Edits to a minibinder against a pyrophosphokinase

An arginine near the start of a helix is the most distinctive residue of this site, offering a partner both a positive charge and an accessible backbone. Around it lie small hydrophobic side chains, serines and several glutamates. The target is 2-amino-4-hydroxy-6-hydroxymethyldihydropteridine pyrophosphokinase from an Omnitrophica bacterium.

Target sequence: MAIVYIGIGSNVGDREAHIERALAELTESGITIRKQASVIETDPVGGPPQGRYLNSVCEAETELSPRALLAVLKNIEQAVGRSETVRNGPREIDLDILLYDEVVLESSDLIIPHPRMLDREFVMRPLREIAPQVAERITGASD

Starting binder, 85 residues: QLKKEKIKELKEIIKLLEERGLKVKPLPGKLRFNSVSKNGYAISIRAAGGIFKSKDEELYNYLKEKYKNFIVVMEDGKISVIRKR

Predicted complex (target, then binder):
């Protein structure tokens, strides 16, 4: 049983419904959600104008290995997109593995801890809400 | 309907593995309310899938190729079989 942190984001369509669907699909896939951070709304950073994001982080328990978890998250992203008006519509939901216990993994298709989480306030703020000691540990911050 | 087919396939997979002497640890899933009605409501009980110890690459490849409605992953001496959503 591993404790994992999953980043959740949506910036198209009914964003709240997409997040709610993704959380339900996690539980239908053998992942037990322990905590969910408040959903926050953020502007996209840099680049051309686009829709605002809704973001959250959840803490979950799983028996799935890191790669099995990744495969499940990718499947849920497609399933949530499939329930929109277009077949296999992309990017209705983003699900990222942020942390998997204290595992450090680097491969071409999976990097844990998530390589950009420390630079993303839309990740770090929800993470601090539900797991302040974990957030402190990964930043290495003191005083 | 595809959901019912996936449940049947999961039961088939579990039976196959148990006949080979493999112990399957079921992954949690929602238990649905079981009902029988005059309109033909079906009893439905679901699990998300299962995990079992195996390094058997032929079994892994067989499951992955035959059961396209499932996510099949082999890692760390375990095979995971999870219902696609």
């Amino acid at each position: 049983m591993a404790i994992v942190y999953i980043g959740i984001g949506s910036n198209v369509g009914d964003r709240e419904a997409h997040i709610e669907r993704a959380l339900a699909e996690l539980t239908e896939s053998g992942i037990t959600i322990r905590k969910q951070a408040s959903v926050i709304e953020t502007d996209p950073v840099g680049g051309p104008p686009q829709g605002r994001y809704l973001n959250s982080v959840c803490e979950a328990e799983t028996e799935l290995s890191p790669r099995a978890l990744l495969a499940v998250l990718k499947n849920i992203e497609q399933a949530v997109g499939r329930s929109e008006t277009v077949r296999n519509g992309p990017r209705e939901i983003d699900l990222d593995i942020l942390l998997y216990d204290e595992v450090v993994l680097e491969s071409s298709d999976l990097i844990i801890p998530h390589p950009r989480m420390l630079d993303r306030e839309f990740v770090m703020r929800p993470l601090r809400e539900i797991a302040p000691q974990v957030a402190e540990r990964i930043t290495g911050a003191s005083d | 309907q595809l959901k019912k087919e996936k449940i049947k396939e999961l039961k088939e997979i579990i039976k196959l593995l148990e006949e080979r002497g493999l112990k399957v640890k079921p992954l949690p899933g929602k238990l649905r309310f079981n009902s029988v009605s005059k309109n033909g409501y079906a009893i439905s009980i679901r699990a998300a899938g299962g995990i079992f110890k195996s390094k058997d690459e032929e079994l892994y490849n067989y499951l992955k190729e035959k059961y396209k409605n499932f996510i099949v992953v082999m890692e760390d001496g375990k095979i995971s079989v999870i219902r696609k959503r």

Every structure and effect here is predicted, and none rests on a binding measurement. Edits are always to the binder, and each mutant is made from and compared with the template, the best design so far.

What happens when L27I, A48T and I82L alter three of the binder's strands?

Prediction: The mutant is predicted to bind far worse. Binder Ile82 lies against target Ser29, Leu64 and Val72, whereas leucine keeps only Leu64. Thr48 adds a hydrogen bond to the backbone of target Glu28 and Ile27 settles against target Gly30, but binder Pro28 loses its backbone bond to that glycine. The new shapes may fit poorly, though no single edit can be blamed.

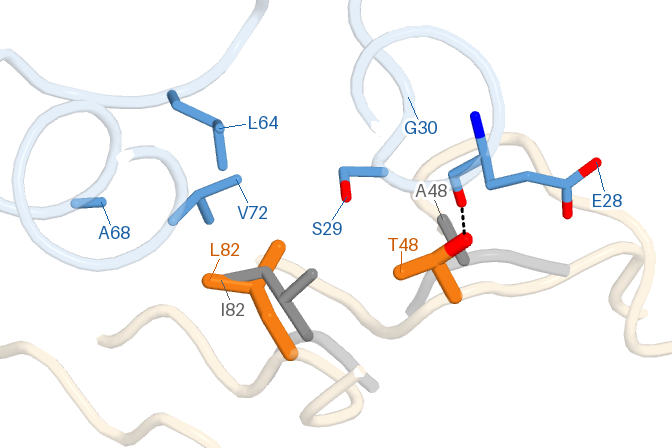
I82L and A48T, with old side chains in gray, new ones in orange, and target residues including Glu28, Ser29, Leu64 and Val72 in blue. The close-ups each come from a single predicted structure, whose polar contacts are dashed; a bond that most other predictions lack is treated as absent in the text.

How does the binder fare with K25D in its first strand and K84R and R85H in its tail?

Prediction: These edits are predicted to destabilize the complex greatly, and the mutant cannot be placed reliably. In the template, Lys25 and Arg85 form salt bridges with target Glu63 and Glu25, while Lys84 rests on target Asn75. Aspartate reverses one charge and histidine largely removes another, which probably suits these acidic partners badly.

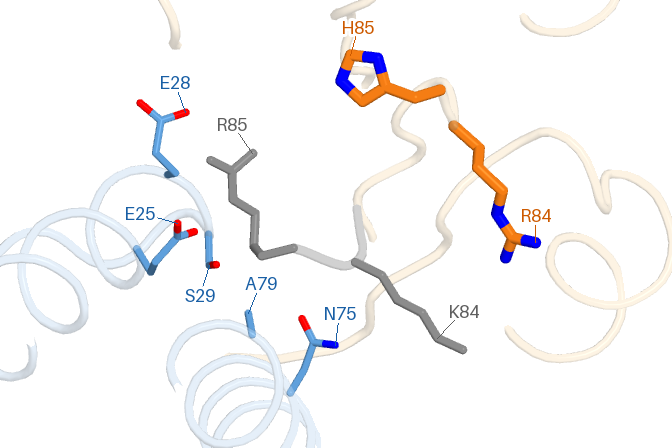
R85H and K84R, laid onto the template's pose, near target Glu25, Glu28 and Asn75.

What do E75Q, K84Q and R85K do together?

Prediction: They give a much poorer predicted binder. In the third strand, Gln75 keeps the glutamate's hydrogen bonds to target Ser65 and the Arg67 backbone. Gln84 only grazes target Asn75. Lys85 still pairs with target Glu25 and gains a bond to Ser29, but loses target Glu28 and Arg82. A looser tail or the missing charge at binder position 75 could be responsible.

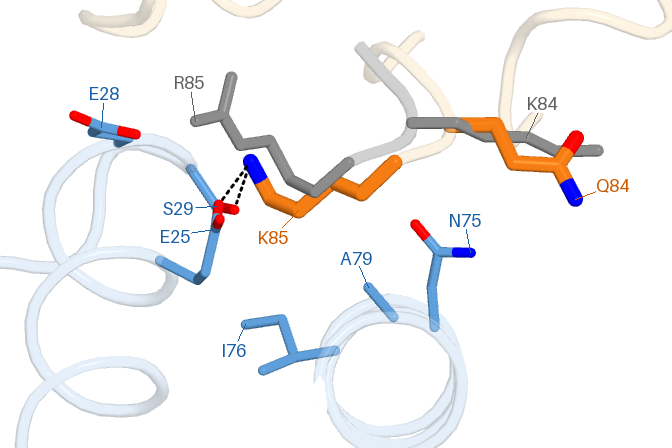
R85K and K84Q beside target Glu25, Glu28, Ser29 and Asn75.

What follows from the strand edits P28K, K30I and E75A?

Prediction: This mutant is predicted to bind much worse, and it shifts on the target. Lys28 lacks the proline's backbone bond to target Gly30, Ile30 gives up target Glu28, and Ala75 touches target Arg67 without the glutamate's hydrogen bonds. Binder Asp76 reaches target Ser65, but the salt bridge from binder Lys25 to target Glu63 breaks. Losing several polar anchors at once may explain the movement.

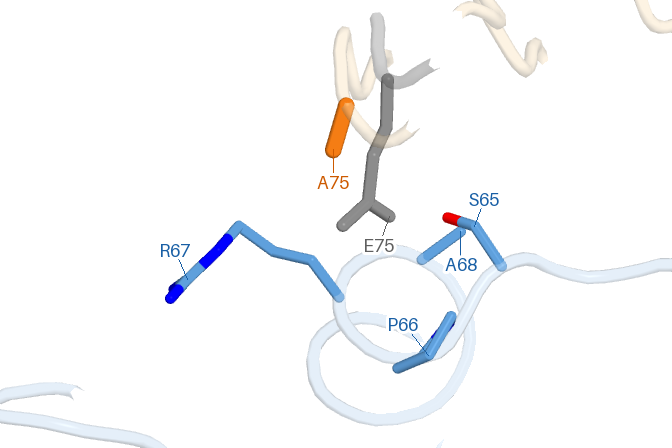
E75A beside target Ser65, Pro66, Arg67 and Ala68.

What is the effect of K84S alone?

Prediction: It is predicted to destabilize the complex severely. Lys84 in the binder's tail leans on target Asn75, and with the short, neutral serine no dependable arrangement emerges. Length or charge may matter, but that one contact hardly explains so large an effect.

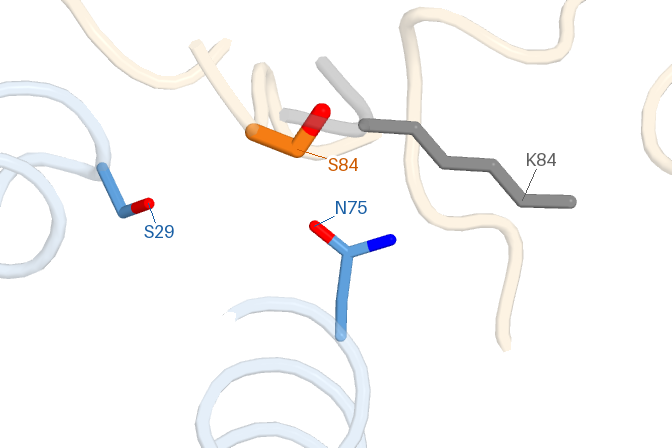
K84S with target Ser29 and Asn75.

How does the second strand respond to A48Y?

Prediction: The result is a far poorer predicted binder. Ala48 fits against target Ser29, while tyrosine finds no lasting contact. Binder Pro28 and Lys30 also let go of target Gly30 and Glu28, suggesting that the ring is too bulky and pushes the neighboring strand away.

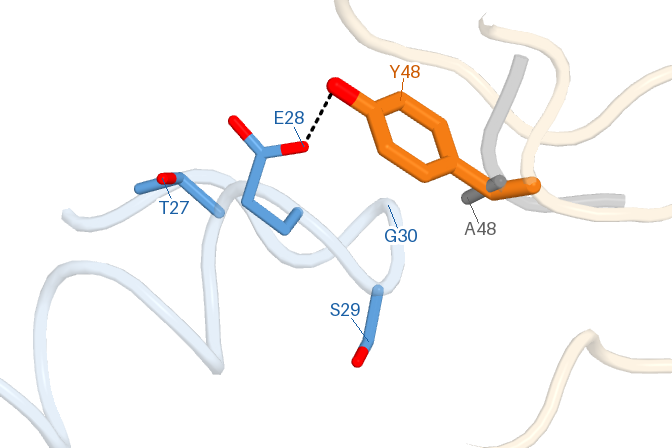
A48Y near target Thr27, Glu28, Ser29 and Gly30.

What does E18L do in the binder's first helix?

Prediction: The mutant is predicted to bind better and becomes the template. Neither glutamate nor leucine holds a target contact here, and binder Lys84 loosens from target Asn75, so the contacts do not explain the gain. Leucine favors helices and might help the binder's own fold.

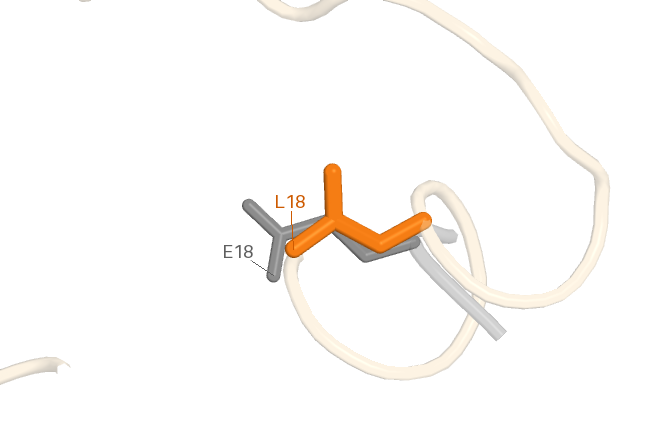
E18L, with no target residue close enough to draw.

With Leu18 carried forward, what comes of L22Y, I51V and I82V?

Prediction: The trio is predicted to destabilize the complex strongly, leaving its geometry uncertain. Binder Leu22 sits in a loop off the interface, but Ile51 meets target Glu63 and Ile82 covers target Ser29, Leu64 and Val72. Each valine is a carbon shorter and may leave a gap, although the tyrosine could also contribute.

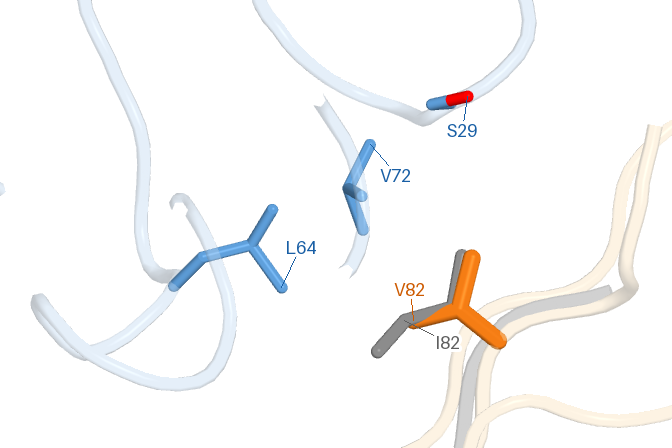
I82V with target Ser29, Leu64 and Val72.

What about P28F in the first strand, with L31G and V36K in the following loop?

Prediction: These edits are predicted to stabilize the complex, and all three join the template. Phe28 loses the proline's backbone bond to target Gly30, Gly31 only brushes the target, and position 36 stays out of contact. The gains lie in unedited residues: binder Lys30 leaves target Glu28 and uses its backbone to bond with target Thr32 and Ile33, while binder Leu27 moves from target Leu64 to Glu63. Binder Arg83 loses its salt bridge to target Glu28. Glycine's flexibility may allow the new backbone pairing, but no mutant isolates it.

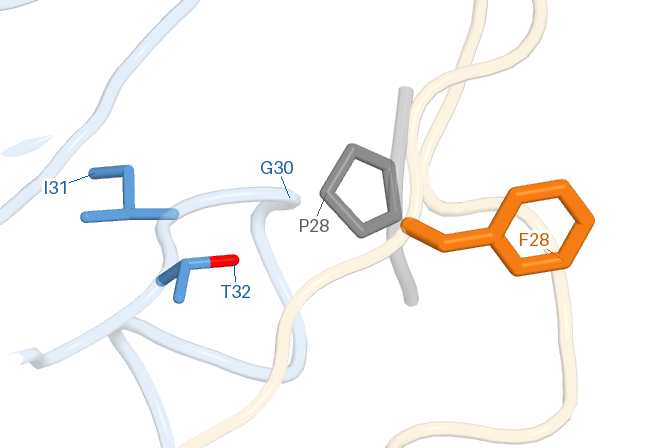
P28F beside target Gly30, Ile31 and Thr32.

How do I82T, R83P and K84E affect the fourth strand and tail?

Prediction: The mutant is predicted to bind far worse. Thr82 merely skims target Leu64 and Val72, Pro83 has no lasting contact, and Glu84 stays at the fringe of target Asn75. The new backbone bonds of binder Lys30 disappear too. Threonine offers less hydrophobic surface, proline can distort a strand, and glutamate adds negative charge near an acidic patch, so each is a plausible cause.

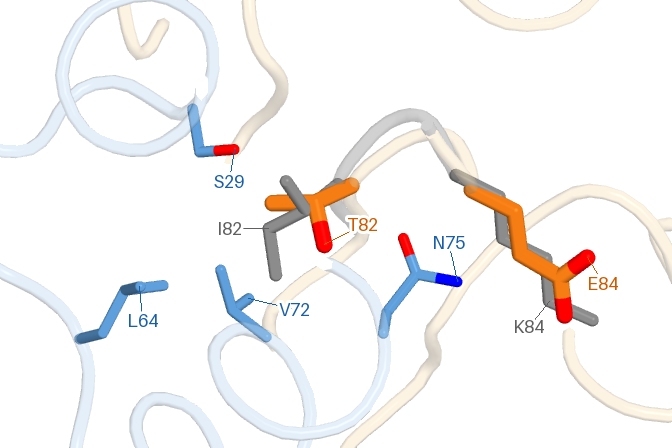
I82T and K84E near target Ser29, Leu64, Val72 and Asn75.

Where do the strand edits K30R, I51Y and I82F lead?

Prediction: They yield a much poorer predicted binder with no trustworthy placement. In the template, Lys30 bonds to target Thr32 and Ile33, and both isoleucines press on target Leu64. Two aromatic rings may overcrowd that patch, though their effect cannot be separated from the arginine's.

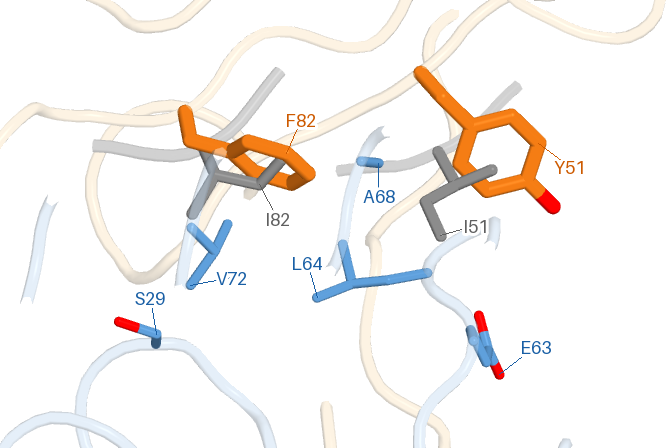
I82F and I51Y around target Glu63, Leu64 and Val72.

What is the combined effect of F33L, I71N and I82E?

Prediction: They are predicted to destabilize the complex greatly, and no clear binding mode remains. The template's loop residue Phe33 covers target Ala24 and Thr27, and its Ile71 lies on target Ala71, Val72 and Asn75. Binder Ile82 shares that valine. Asparagine and glutamate are costly to remove from water, so they probably suit this largely nonpolar surface poorly.

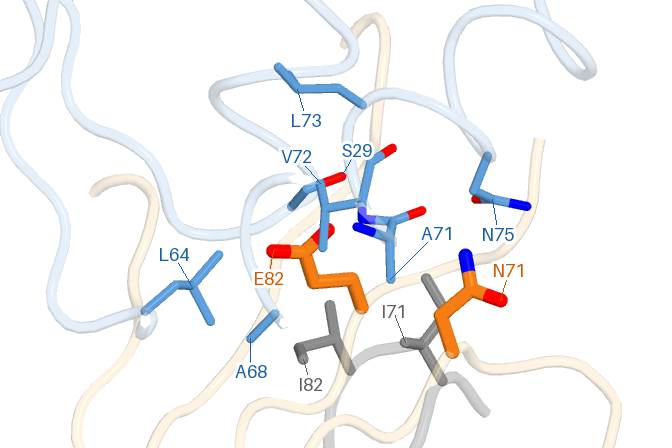
I71N and I82E, laid onto the template's pose, with target Leu64, Ala71, Val72 and Asn75.

What happens with the single loop edit R46E?

Prediction: This mutant is predicted to bind much worse. Neither side chain engages the target consistently, yet the binder moves. Its Phe28 settles onto target Ser29 and Gly30, while its Lys25 loses target Glu63 and its Lys30 loses the bond to target Thr32. The charge reversal may act indirectly, through the binder's fold or repulsion from the site's glutamates.

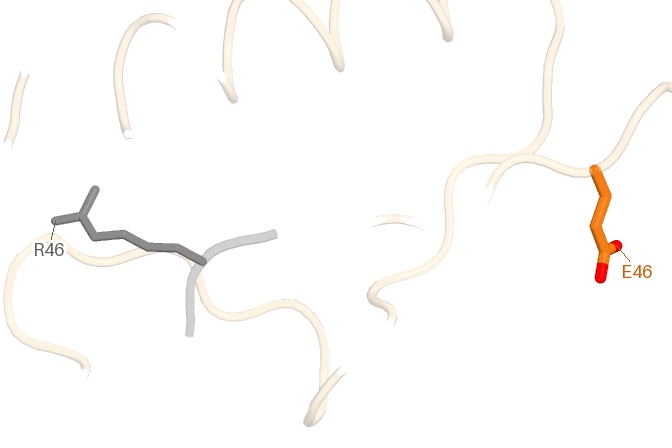
R46E, with the old binder laid onto the new pose and no target residue near enough to draw.

And K3R, in the first helix?

Prediction: Predicted binding is essentially unchanged, and the template keeps Lys3. The lysine has no regular partner on the target, and arginine only just reaches target Glu28. Keeping the same charge at the periphery seems to matter little.

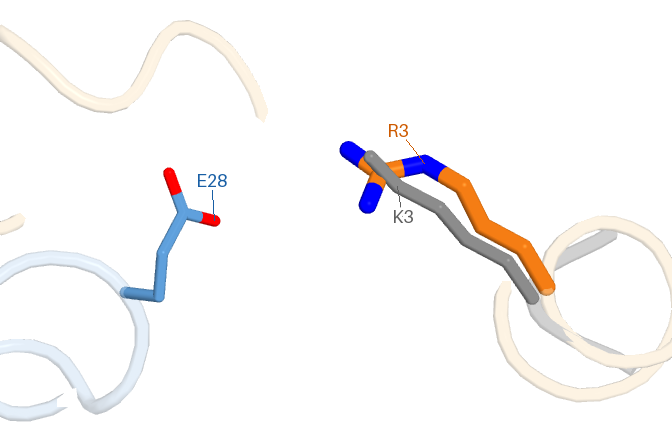
K3R with target Glu28.

How does a mutant carrying K25R, F33L and S80P compare?

Prediction: It is a far poorer predicted binder, and its position on the target is unresolved. Arginine could in principle keep the salt bridge of Lys25 to target Glu63, while leucine offers target Ala24 and Thr27 less surface than Phe33. Binder Ser80 scarcely meets the target, but proline there may disrupt the strand that carries Ile82.

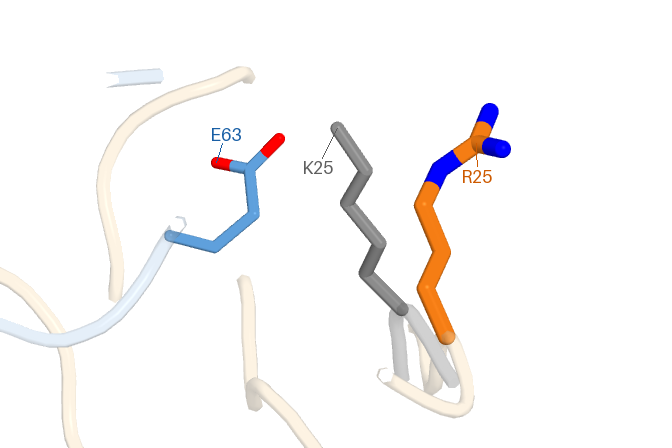
K25R, laid onto the template's pose, beside target Glu63.

What do F33T, K84Q and R85L bring to the loop and tail?

Prediction: Together they are predicted to destabilize the complex sharply. Thr33 loses the ring's contacts with target Ala24 and Thr27, and Gln84 remains marginal. Leu85 touches target Glu25, Asn75, Ile76 and Ala79 but cannot form the arginine's salt bridge. Binder Lys30 also loses its backbone bonds, and a new bridge from binder Arg32 to target Glu28 apparently does not compensate.

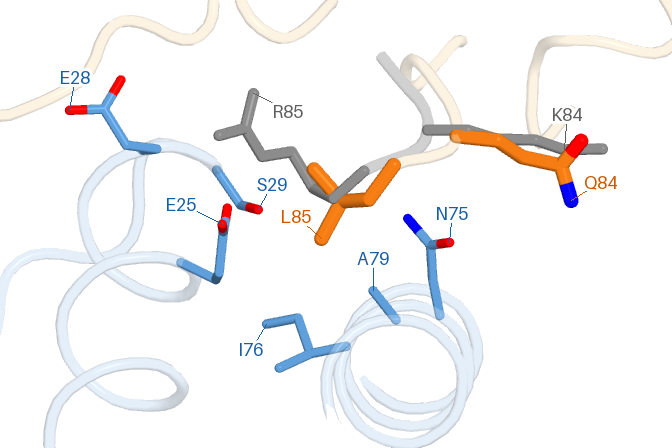
R85L and K84Q near target Glu25, Asn75, Ile76 and Ala79.

What does R32S change in the same loop?

Prediction: The mutant is predicted to bind about as well, and the edit is not kept. Arg32 has no stable target contact, and serine lightly touches target Ile33. Binder Asn34, Ser35 and Ala42 gain contacts with target Gln36, Glu20 and Thr27, respectively. Meanwhile binder Lys30 loses its bond to target Thr32 and binder Ile82 leaves target Ser29, so gains and losses may cancel.

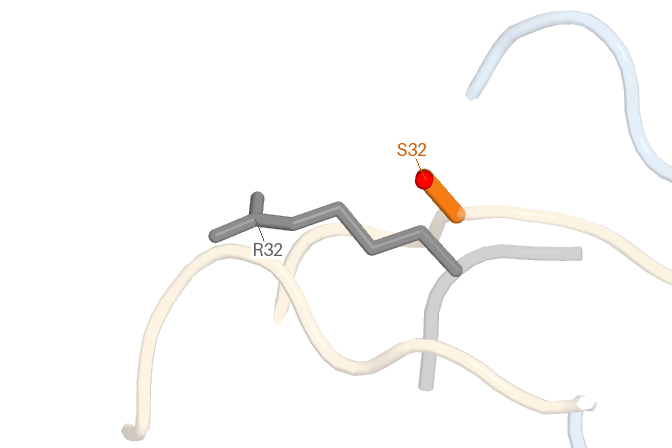
R32S, with no target residue within drawing distance.

How does E75D play out in the third strand?

Prediction: The predicted stability of the complex stays about the same, and the template keeps Glu75. The shorter aspartate retains the hydrogen bond to target Ser65 and still touches target Arg67, but loses the salt bridge and backbone bond to it. Those two links appear dispensable when an acidic side chain remains here.

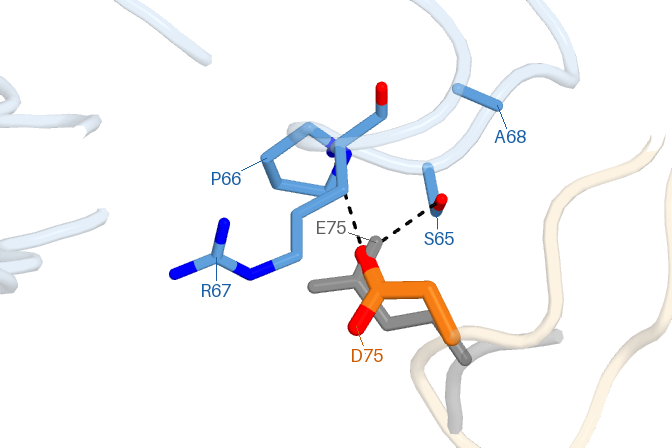
E75D beside target Ser65, Pro66, Arg67 and Ala68.

The best design overall carries E18L, P28F, L31G and V36K. It is predicted to bind far better than the starting binder, and its interface is modelled with confidence.

Final sequence: QLKKEKIKELKEIIKLLLERGLKVKPLFGKGRFNSKSKNGYAISIRAAGGIFKSKDEELYNYLKEKYKNFIVVMEDGKISVIRKR

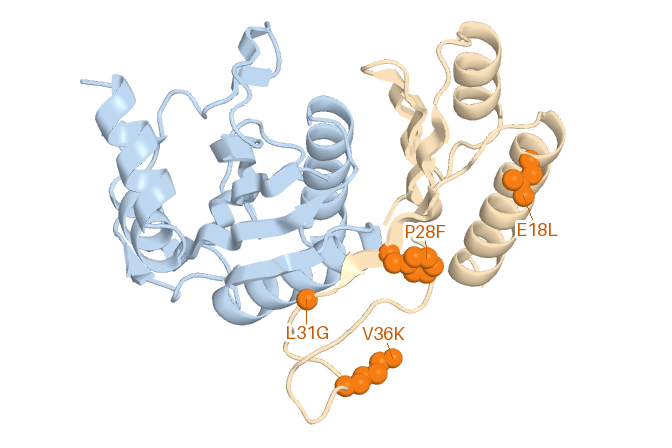
The final complex, with the target in pale blue, the binder in pale orange and the side chains that differ from the start as orange spheres.

What does this target want from a binder?

The predictions favor a sheet with medium-sized, branched hydrophobic side chains at its center: binder Ile51, Ile71, Val73 and Ile82 over target Leu64, Ala68, Ala71 and Val72. Every mutant replacing Ile82 fares much worse, though always with other edits present. Binder position 48 does better as alanine than tyrosine opposite target Ser29, and the aromatic Phe33 covers target Ala24 and Thr27.

Around that center, they favor positive binder residues at 25 and 85, facing target Glu63 and Glu25, and an acidic one at 75, beside target Ser65 and Arg67. They also favor backbone pairing between binder Lys30 and target Ile33, which appears with Phe28, Gly31 and Lys36 as a set. Binder Leu18, Arg46 and Lys84 are preferred to the alternatives tested singly, despite little or no direct contact. Judging mostly from combined edits, the things to avoid are polar or aromatic replacements in the hydrophobic center, proline in the fourth strand, and loss of positive charge near the target's glutamates.